Substitutions in a minibinder against an Fe2OG dioxygenase domain-containing protein

The target was an Fe2OG dioxygenase domain-containing protein from Nitrosomonadales.

Target sequence: MNLYPVTVISDFYENPDEIRRYALSQKYTYCHEMKDVGYVFPGCRTKDLRDISTSLYDKVCKKIISVFHIPEHDVMRWQVSTSFQIVCAEYGSGLIHQDQNTVFAGVLYLTPDAPLDAGTSLFKKNSSYDDELYWKTIKENDENFKSKSPIDFSYHSMFDEVVRVNNVYNTLILFEGDIHHCANQFFGDNNHNARLAQVFFINKIDANKQSSFPLLRAKSQLI

Starting binder: MSEEKEIEIAGKKFEALSMFVFKDKKTGRIIIYPTLEVNGDLISLNFYLKPGQKIISVEIIED

Modelled complex:
């Protein structure tokens, strides 16, 4: 029996159209154009929001961290990176993966009228799962992705979908980074009609008091 | 009195194993925290909604 905690915050930004316009005005870099990165992502990303707008970064992070905060006297320490990401249809769909060194991952959808089923799914291993083949395929796909060679999706048959989050404009989802997940569908052929998202990686989150975070509470075995 | 553990998610009704409801004083949002058992696994959902908002953002996969 596995546990799949998911947080969904509807209508996250007060003015999402303004945020989308801001995001689309930024400089994006494709993964294959970046040197010395230890990770792979489809399409292109901005720099961390902290490096382009400290005020927006602080607002967004405080809002997200408040989801984990249990009442007024807790002092929390956290480390969050967040950037905007654009992925066009040429990338097909996402690869099932886990996020390394990530406590909670997040996706905030910023394309109006996106295909509803172009969201994010969480997966479990099924009886076909072969750990050696999985990691071999992941390594090969990472190399092929950087060289723009064909991607092998056949390993997805090792997984069963558990939860599907729909691509709903201005909705933030948060889930544990070690759960297998992928983007379900990429779409569009230019920056204005493509999949735009704000991605979040919460690498550290600690509190000065023991607290029951909604997601951590769900993992408790005591109750 | 009745035990209200029913929640509608993407137009389908589910009976939760547990469900907590909170109000965020800062934003006026309703926080709904159901835990469902589906296909032998636990799915714990934490929805932050405006009053009256329907849950369309998640689909539960049943086999």
């Amino acid at each position: 029996m596995n546990l799949y905690p998911v947080t969904v915050i509807s209508d996250f930004y007060e003015n999402p159209d303004e945020i989308r316009r801001y995001a689309l005005s930024q400089k994006y870099t494709y993964c294959h154009e970046m040197k010395d990165v230890g990770y792979v992502f489809p399409g292109c990303r901005t720099k961390d929001l902290r490096d382009i707008s400290t005020s927006l970064y602080d607002k967004v992070c405080k809002k997200i961290i408040s989801v984990f905060h249990i009442p007024e006297h807790d002092v929390m320490r956290w480390q969050v990176s967040t950037s905007f990401q654009i992925v066009c249809a040429e990338y097909g769909s996402g690869l099932i993966h886990q996020d390394q060194n990530t406590v909670f991952a997040g996706v905030l959808y910023l394309t109006p009228d996106a295909p509803l089923d172009a969201g994010t799914s969480l997966f479990k291993k099924n009886s076909s799962y072969d750990d050696e083949l999985y990691w071999k395929t992941i390594k090969e796909n990472d190399e092929n992705f950087k060289s723009k060679s064909p991607i092998d999706f056949s390993y997805h048959s090792m997984f069963d979908e558990v939860v599907r989050v729909n691509n709903v404009y201005n909705t933030l989802i948060l889930f544990e980074g070690d759960i297998h997940h992928c983007a379900n569908q990429f779409f569009g052929d230019n920056n204005h009609n493509a999949r735009l998202a704000q991605v979040f990686f919460i690498n550290k989150i600690d509190a000065n008091k023991q607290s029951s975070f909604p997601l951590l509470r769900a993992k408790s075995q005591l109750i | 009195m009745s035990e209200e553990k029913e929640i509608e998610i993407a137009g389908k009704k589910f009976e939760a194993l547990s469900m907590f409801v909170f109000k965020d004083k800062k934003t006026g949002r309703i926080i709904i925290y159901p835990t469902l058992e589906v296909n032998g696994d636990l799915i714990s959902l934490n929805f932050y909604l405006k009053p009256g908002q329907k849950i369309i953002s998640v689909e539960i996969i049943e086999d």

All structures and effects on binding described here were computed, not measured, and may be mistaken.

Design 1. F20E/I56P was predicted to be beneficial. Binder Phe20 had no steady target contact, whereas Glu20 formed a salt bridge with target Arg217. In a binder loop, Pro56 gave up the backbone hydrogen bond to target Asn166 and the packing on Val168 that Ile56 had made, and rested on Val8 instead. Either the new charge pair or a stiffer loop could have helped. Both substitutions entered the baseline, the best design so far.

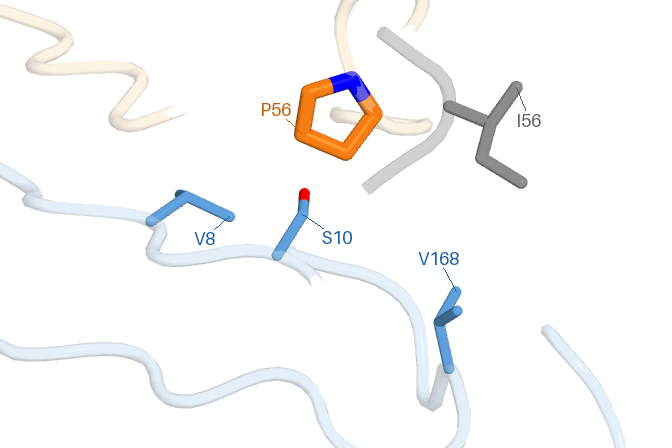
I56P near target Val8, Ser10 and Val168, with the old side chain gray, the new one orange and target residues blue. These views use one predicted model apiece and draw its polar contacts as dashes; the text counts only contacts that most of the models share.

Design 2. E4I/I9L was also predicted to be beneficial. Neither binder position, one in a loop and one in the first strand, touched the target steadily before or after. Elsewhere, binder Lys50 gained a salt bridge with target Asp11, while Tyr48 and Gln53 gained hydrogen bonds to target Ser10. Any effect was presumably indirect, and the pair was carried forward.

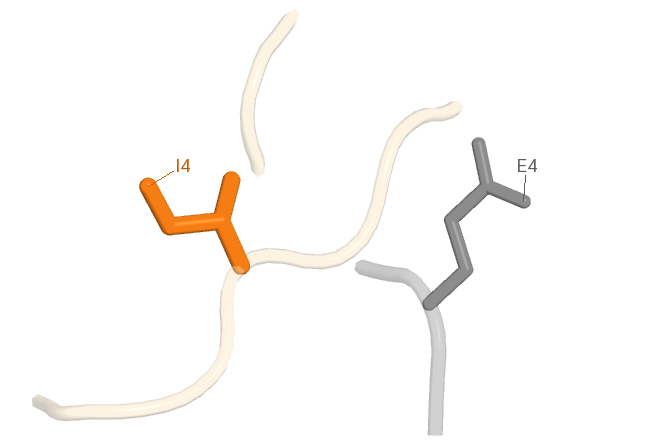
E4I, with the old binder laid onto the new pose and no target residue close enough to draw.

Design 3. The prediction for K26R/S57L was deleterious. Binder Lys26 had hydrogen-bonded to target His69, but Arg26 only grazed Ser66. Leu57 kept the backbone pairing with target Asn166 and added packing on Leu116, yet lost the serine's additional hydrogen bond to Asn166. The contacts gained in design 2 also vanished. Extra packing apparently did not make up for the polar losses, and the baseline stood.

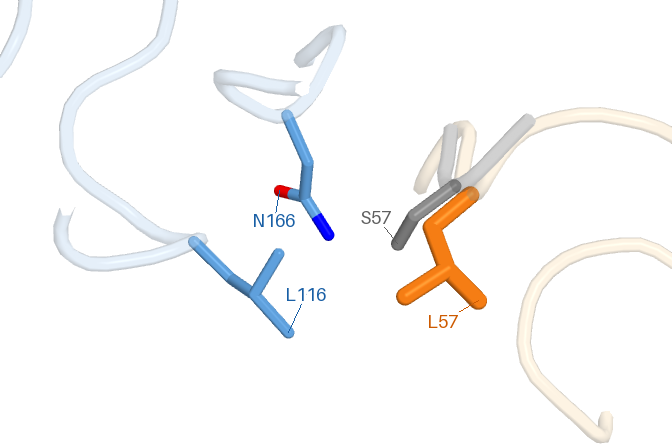
S57L beside target Leu116 and Asn166.

Design 4. R29Y/G40A was predicted to be neutral. Binder Arg29 had hydrogen-bonded to the backbone of target Ser10 and Asp11, while lying near the like charge of Lys63. Tyr29 preserved those bonds, packed on Ile9 and Lys63, and hydrogen-bonded to the latter. Ala40, like the glycine, hardly met the target. Losses elsewhere, including the bridge from binder Lys50 to Asp11, may have offset the gains. Neither substitution was kept.

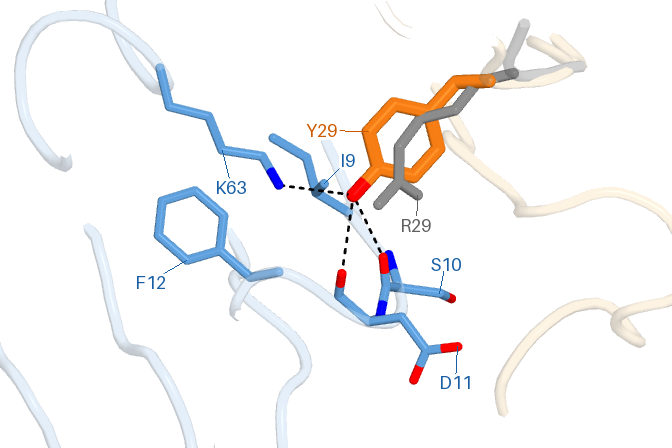
R29Y among target Ile9, Ser10, Asp11, Phe12 and Lys63.

Design 5. G40L/L42V came out as strongly deleterious in the prediction. Binder Leu42, on the strand paired with the target's N-terminal strand, had packed on target Met1, Leu3 and Leu222. The shorter Val42 kept the backbone pairing but no longer reached Leu222. Leu40 made little contact, though replacing glycine with a bulky residue may have strained its loop. Either could have been responsible, and both were dropped.

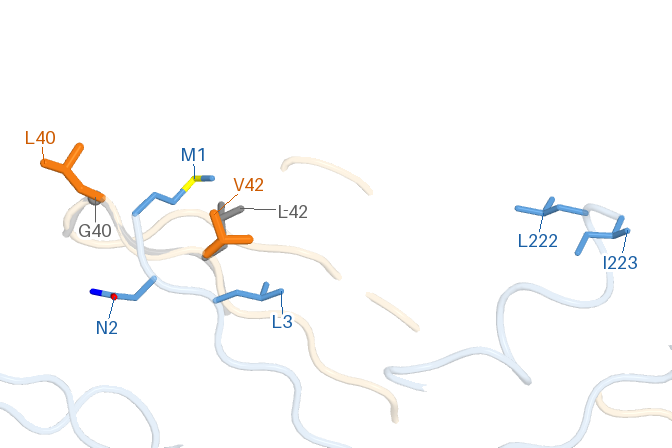
L42V and G40L near target Met1, Asn2, Leu3 and Leu222.

Design 6. On its own, S44D was predicted to be neutral. Binder Asp44 retained the serine's backbone hydrogen bonds with target Tyr4 and Val6 and added packing on Leu3 and Pro5. This position seemed to work mainly through its backbone, which would explain its tolerance of a charge. The baseline kept Ser44.

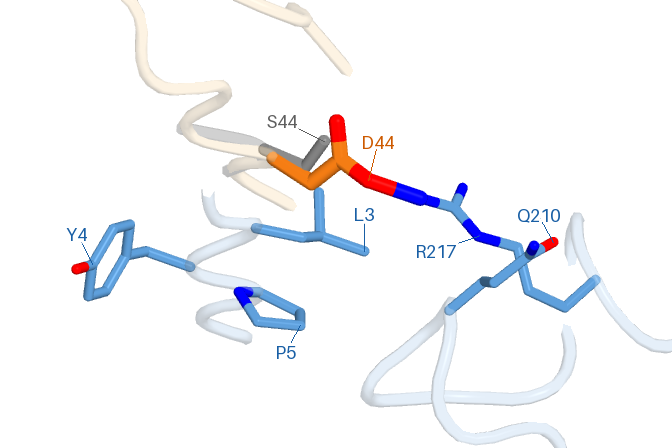
S44D beside target Leu3, Tyr4, Pro5 and Arg217.

Design 7. A strongly deleterious effect was predicted for T35A/I43A. Binder Thr35 had packed on target Leu222, and Ile43 on Val162 and Val163. Ala35 had no steady contact, and Ala43 merely brushed Tyr4 and Val163. Trimming both strand residues to methyl groups probably left nonpolar surface uncovered, although their shares of the loss could not be separated. The baseline was unchanged.

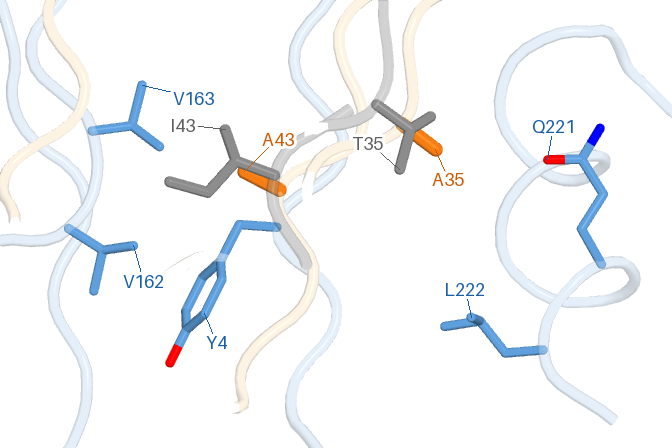
I43A and T35A with target Tyr4, Val162, Val163 and Leu222.

Design 8. L42E/I60Y was predicted to be strongly deleterious. The complex could not be modelled with confidence, so the new contacts were unknown. Glutamate would plausibly fit poorly where binder Leu42 had met target Met1, Leu3 and Leu222, since burying a charge is costly. However, tyrosine might also have disturbed the strand holding binder Ile60, which had lightly touched target Val162 and Val163. The pair was discarded.

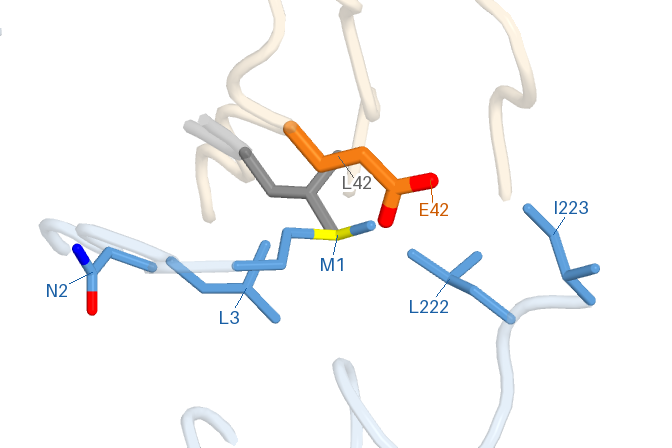
L42E with target Met1, Leu3 and Leu222.

Design 9. For S44D/P56L, the predicted effect was strongly deleterious. Binder Asp44 kept its backbone pairing and formed a salt bridge with target Arg217. Leu56 recovered the backbone hydrogen bond to target Asn166 but lost the proline's packing on Val8. Because S44D alone had been neutral, suspicion fell on P56L, suggesting that proline's shape mattered more than that bond. Neither substitution was retained.

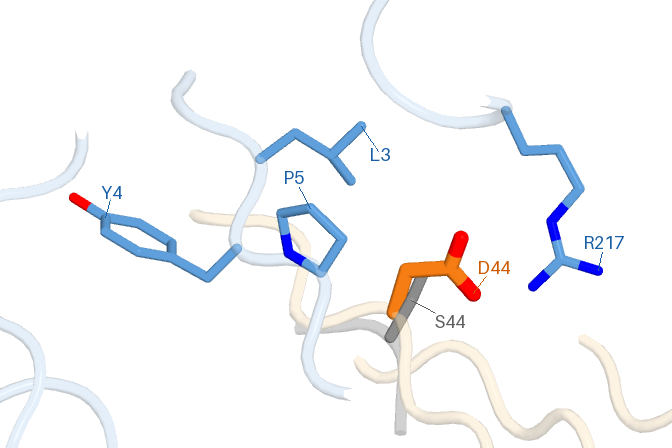
S44D near target Leu3, Tyr4, Pro5 and Arg217.

Design 10. Y33F was predicted to be neutral. In the baseline, binder Tyr33 had no steady target contact, and Phe33 made none either. The hydroxyl therefore appeared dispensable, but removing it brought no advantage, and tyrosine stayed.

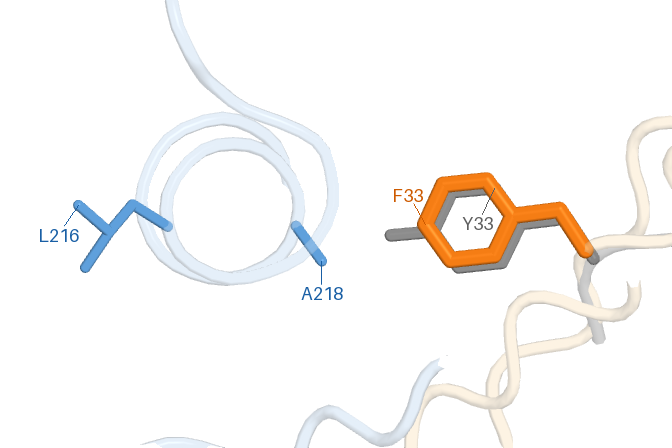
Y33F near target Leu216 and Ala218.

Design 11. P56Y/I61L was predicted to be strongly deleterious. Binder Tyr56, like Leu56 before it, traded packing on target Val8 for the backbone bond to Asn166. On the binder's last strand, Leu61 still touched target Glu161 but lost both packing and backbone pairing with Val162. Isoleucine's branching favors a strand conformation, so both the loop and this second pairing may have suffered. The baseline held.

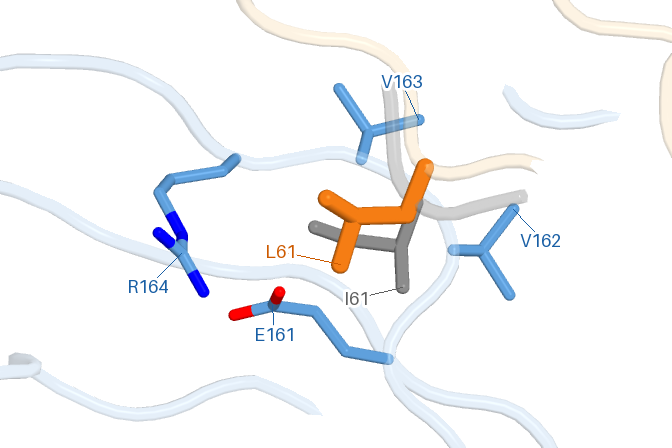
I61L against target Glu161, Val162, Val163 and Arg164.

Design 12. Together, the substitutions G40D/D41P were predicted to be strongly deleterious. Binder Asp41 had formed a salt bridge with target Lys124 and a hydrogen bond to the backbone of Asn2. Pro41 packed in the same area but made neither, and proline generally suits strands poorly. New links to Lys124 from binder Asp40 and Asp63 apparently did not compensate, and the design was set aside.

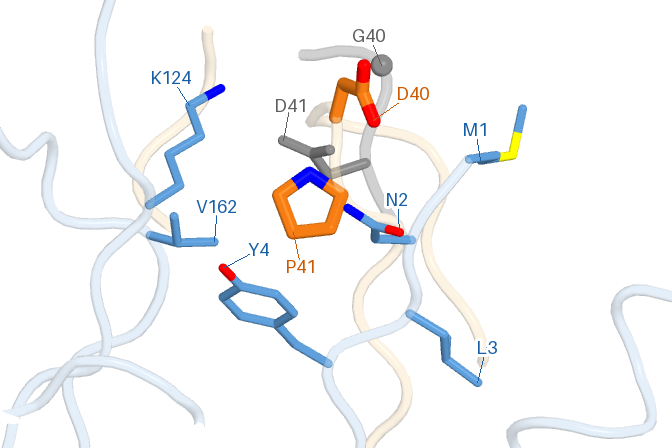
D41P and G40D near target Asn2, Tyr4 and Lys124.

Design 13. The prediction marked R29K/E37T as strongly deleterious. Binder Lys29 kept the arginine's charge but lost its hydrogen bonds to the backbone of target Ser10 and Asp11. Thr37 lost only a faint contact with target Met1. Since tyrosine had kept those bonds in a neutral design, reaching that backbone may have mattered more than charge, although E37T could have contributed. Both were left behind.

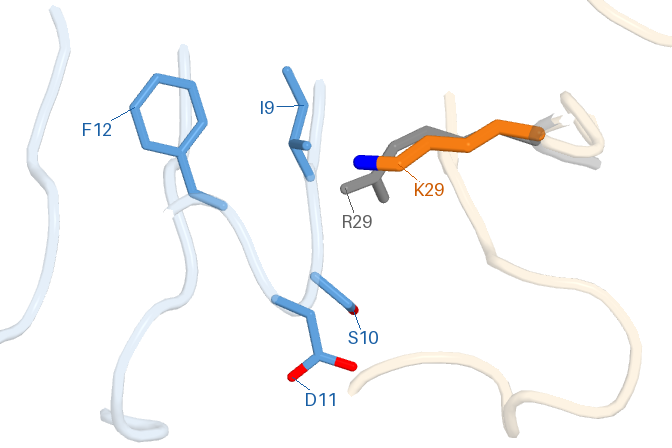
R29K beside target Ile9, Ser10, Asp11 and Phe12.

Design 14. K26E/K50L was predicted to be deleterious. Binder Glu26 lost the hydrogen bond to target His69. Leu50 still packed on target Asp11 but could not replace the lysine's salt bridges with Asp11 and Glu14. The His69 bond had also disappeared in neutral designs, making the loss of charge opposite this acidic loop the likelier cause. The baseline kept both lysines.

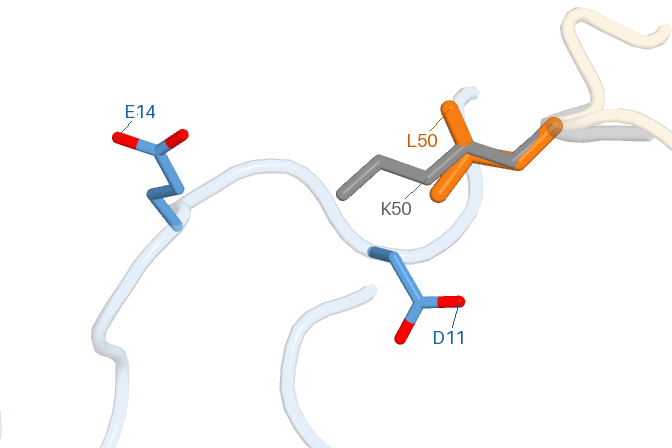
K50L facing target Asp11 and Glu14.

Design 15. A beneficial effect was predicted for P34V. Neither residue at this binder position contacted the target steadily. Elsewhere, binder Asn46 gained a hydrogen bond to target Thr7, Tyr48 packed on Pro214, and Arg29 no longer lay close to target Lys63. Valine suits a strand better than proline and may have improved the shape of the binder's sheet. This became the baseline.

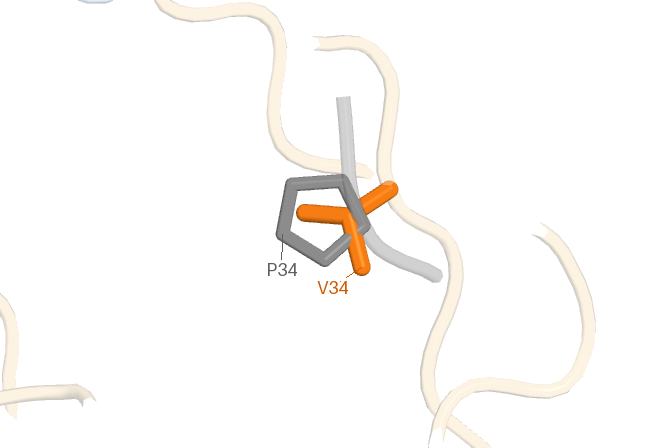
P34V, with no target residue close enough to draw.

Design 16. S44D/K50N was predicted to be deleterious. Binder Asp44 made the same contacts as serine, while Asn50 scarcely reached target Asp11 and lost both salt bridges. Given that S44D had been neutral on the earlier baseline, this again pointed to the value of Lys50. The pair was not adopted.

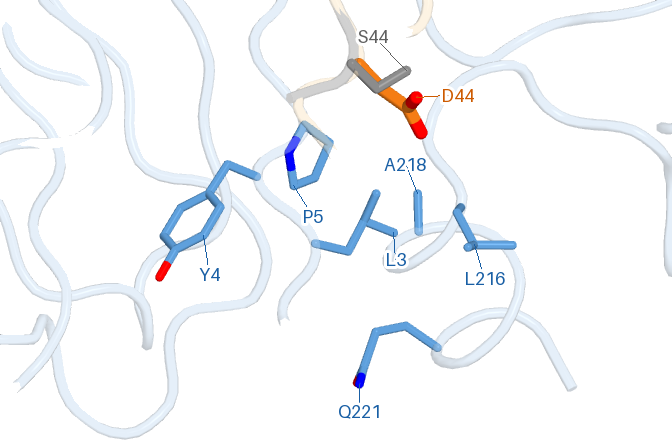
S44D near target Leu3, Tyr4 and Pro5.

The best overall was design 15, carrying E4I/I9L/F20E/P34V/I56P. It was predicted to be a large improvement on the start, with a confidently modelled interface.

Final binder: MSEIKEIELAGKKFEALSMEVFKDKKTGRIIIYVTLEVNGDLISLNFYLKPGQKIPSVEIIED

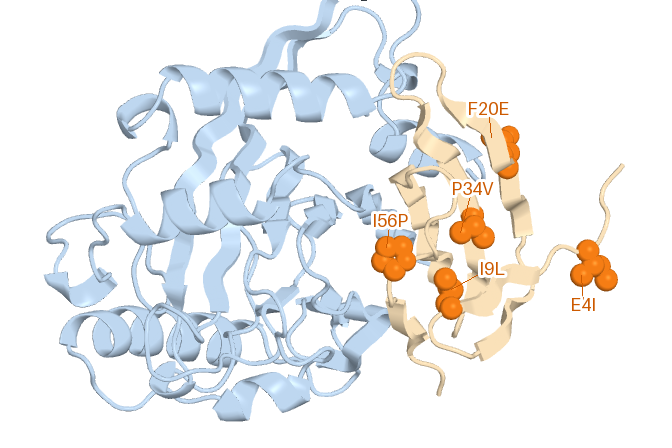
The final complex, with the target pale blue, the binder pale orange and side chains that differ from the start as orange spheres.

For this target, the predictions favored two stretches of backbone pairing: binder residues 42 to 48 along target Asn2 to Ser10, and residues 57 to 61 along target Val162 to Asn166. They favored full-sized nonpolar side chains at binder Leu42, Ile43 and Ile61, proline at 56, and valine over proline in the strand at 34. The preferred polar partners were Asp41 for target Lys124, Lys50 for target Asp11 and Glu14, and arginine or tyrosine at 29 for the backbone of target Ser10 and Asp11. Binder positions 33 and 44 tolerated the substitutions tried.

Although the evidence came mostly from paired substitutions, the predictions argued against shrinking or charging the nonpolar contacts, replacing Pro56 with a bulky residue, putting proline at 41, or removing the charge at 50. Even conservative exchanges, such as lysine for Arg29 or leucine for Ile61, accompanied large predicted losses.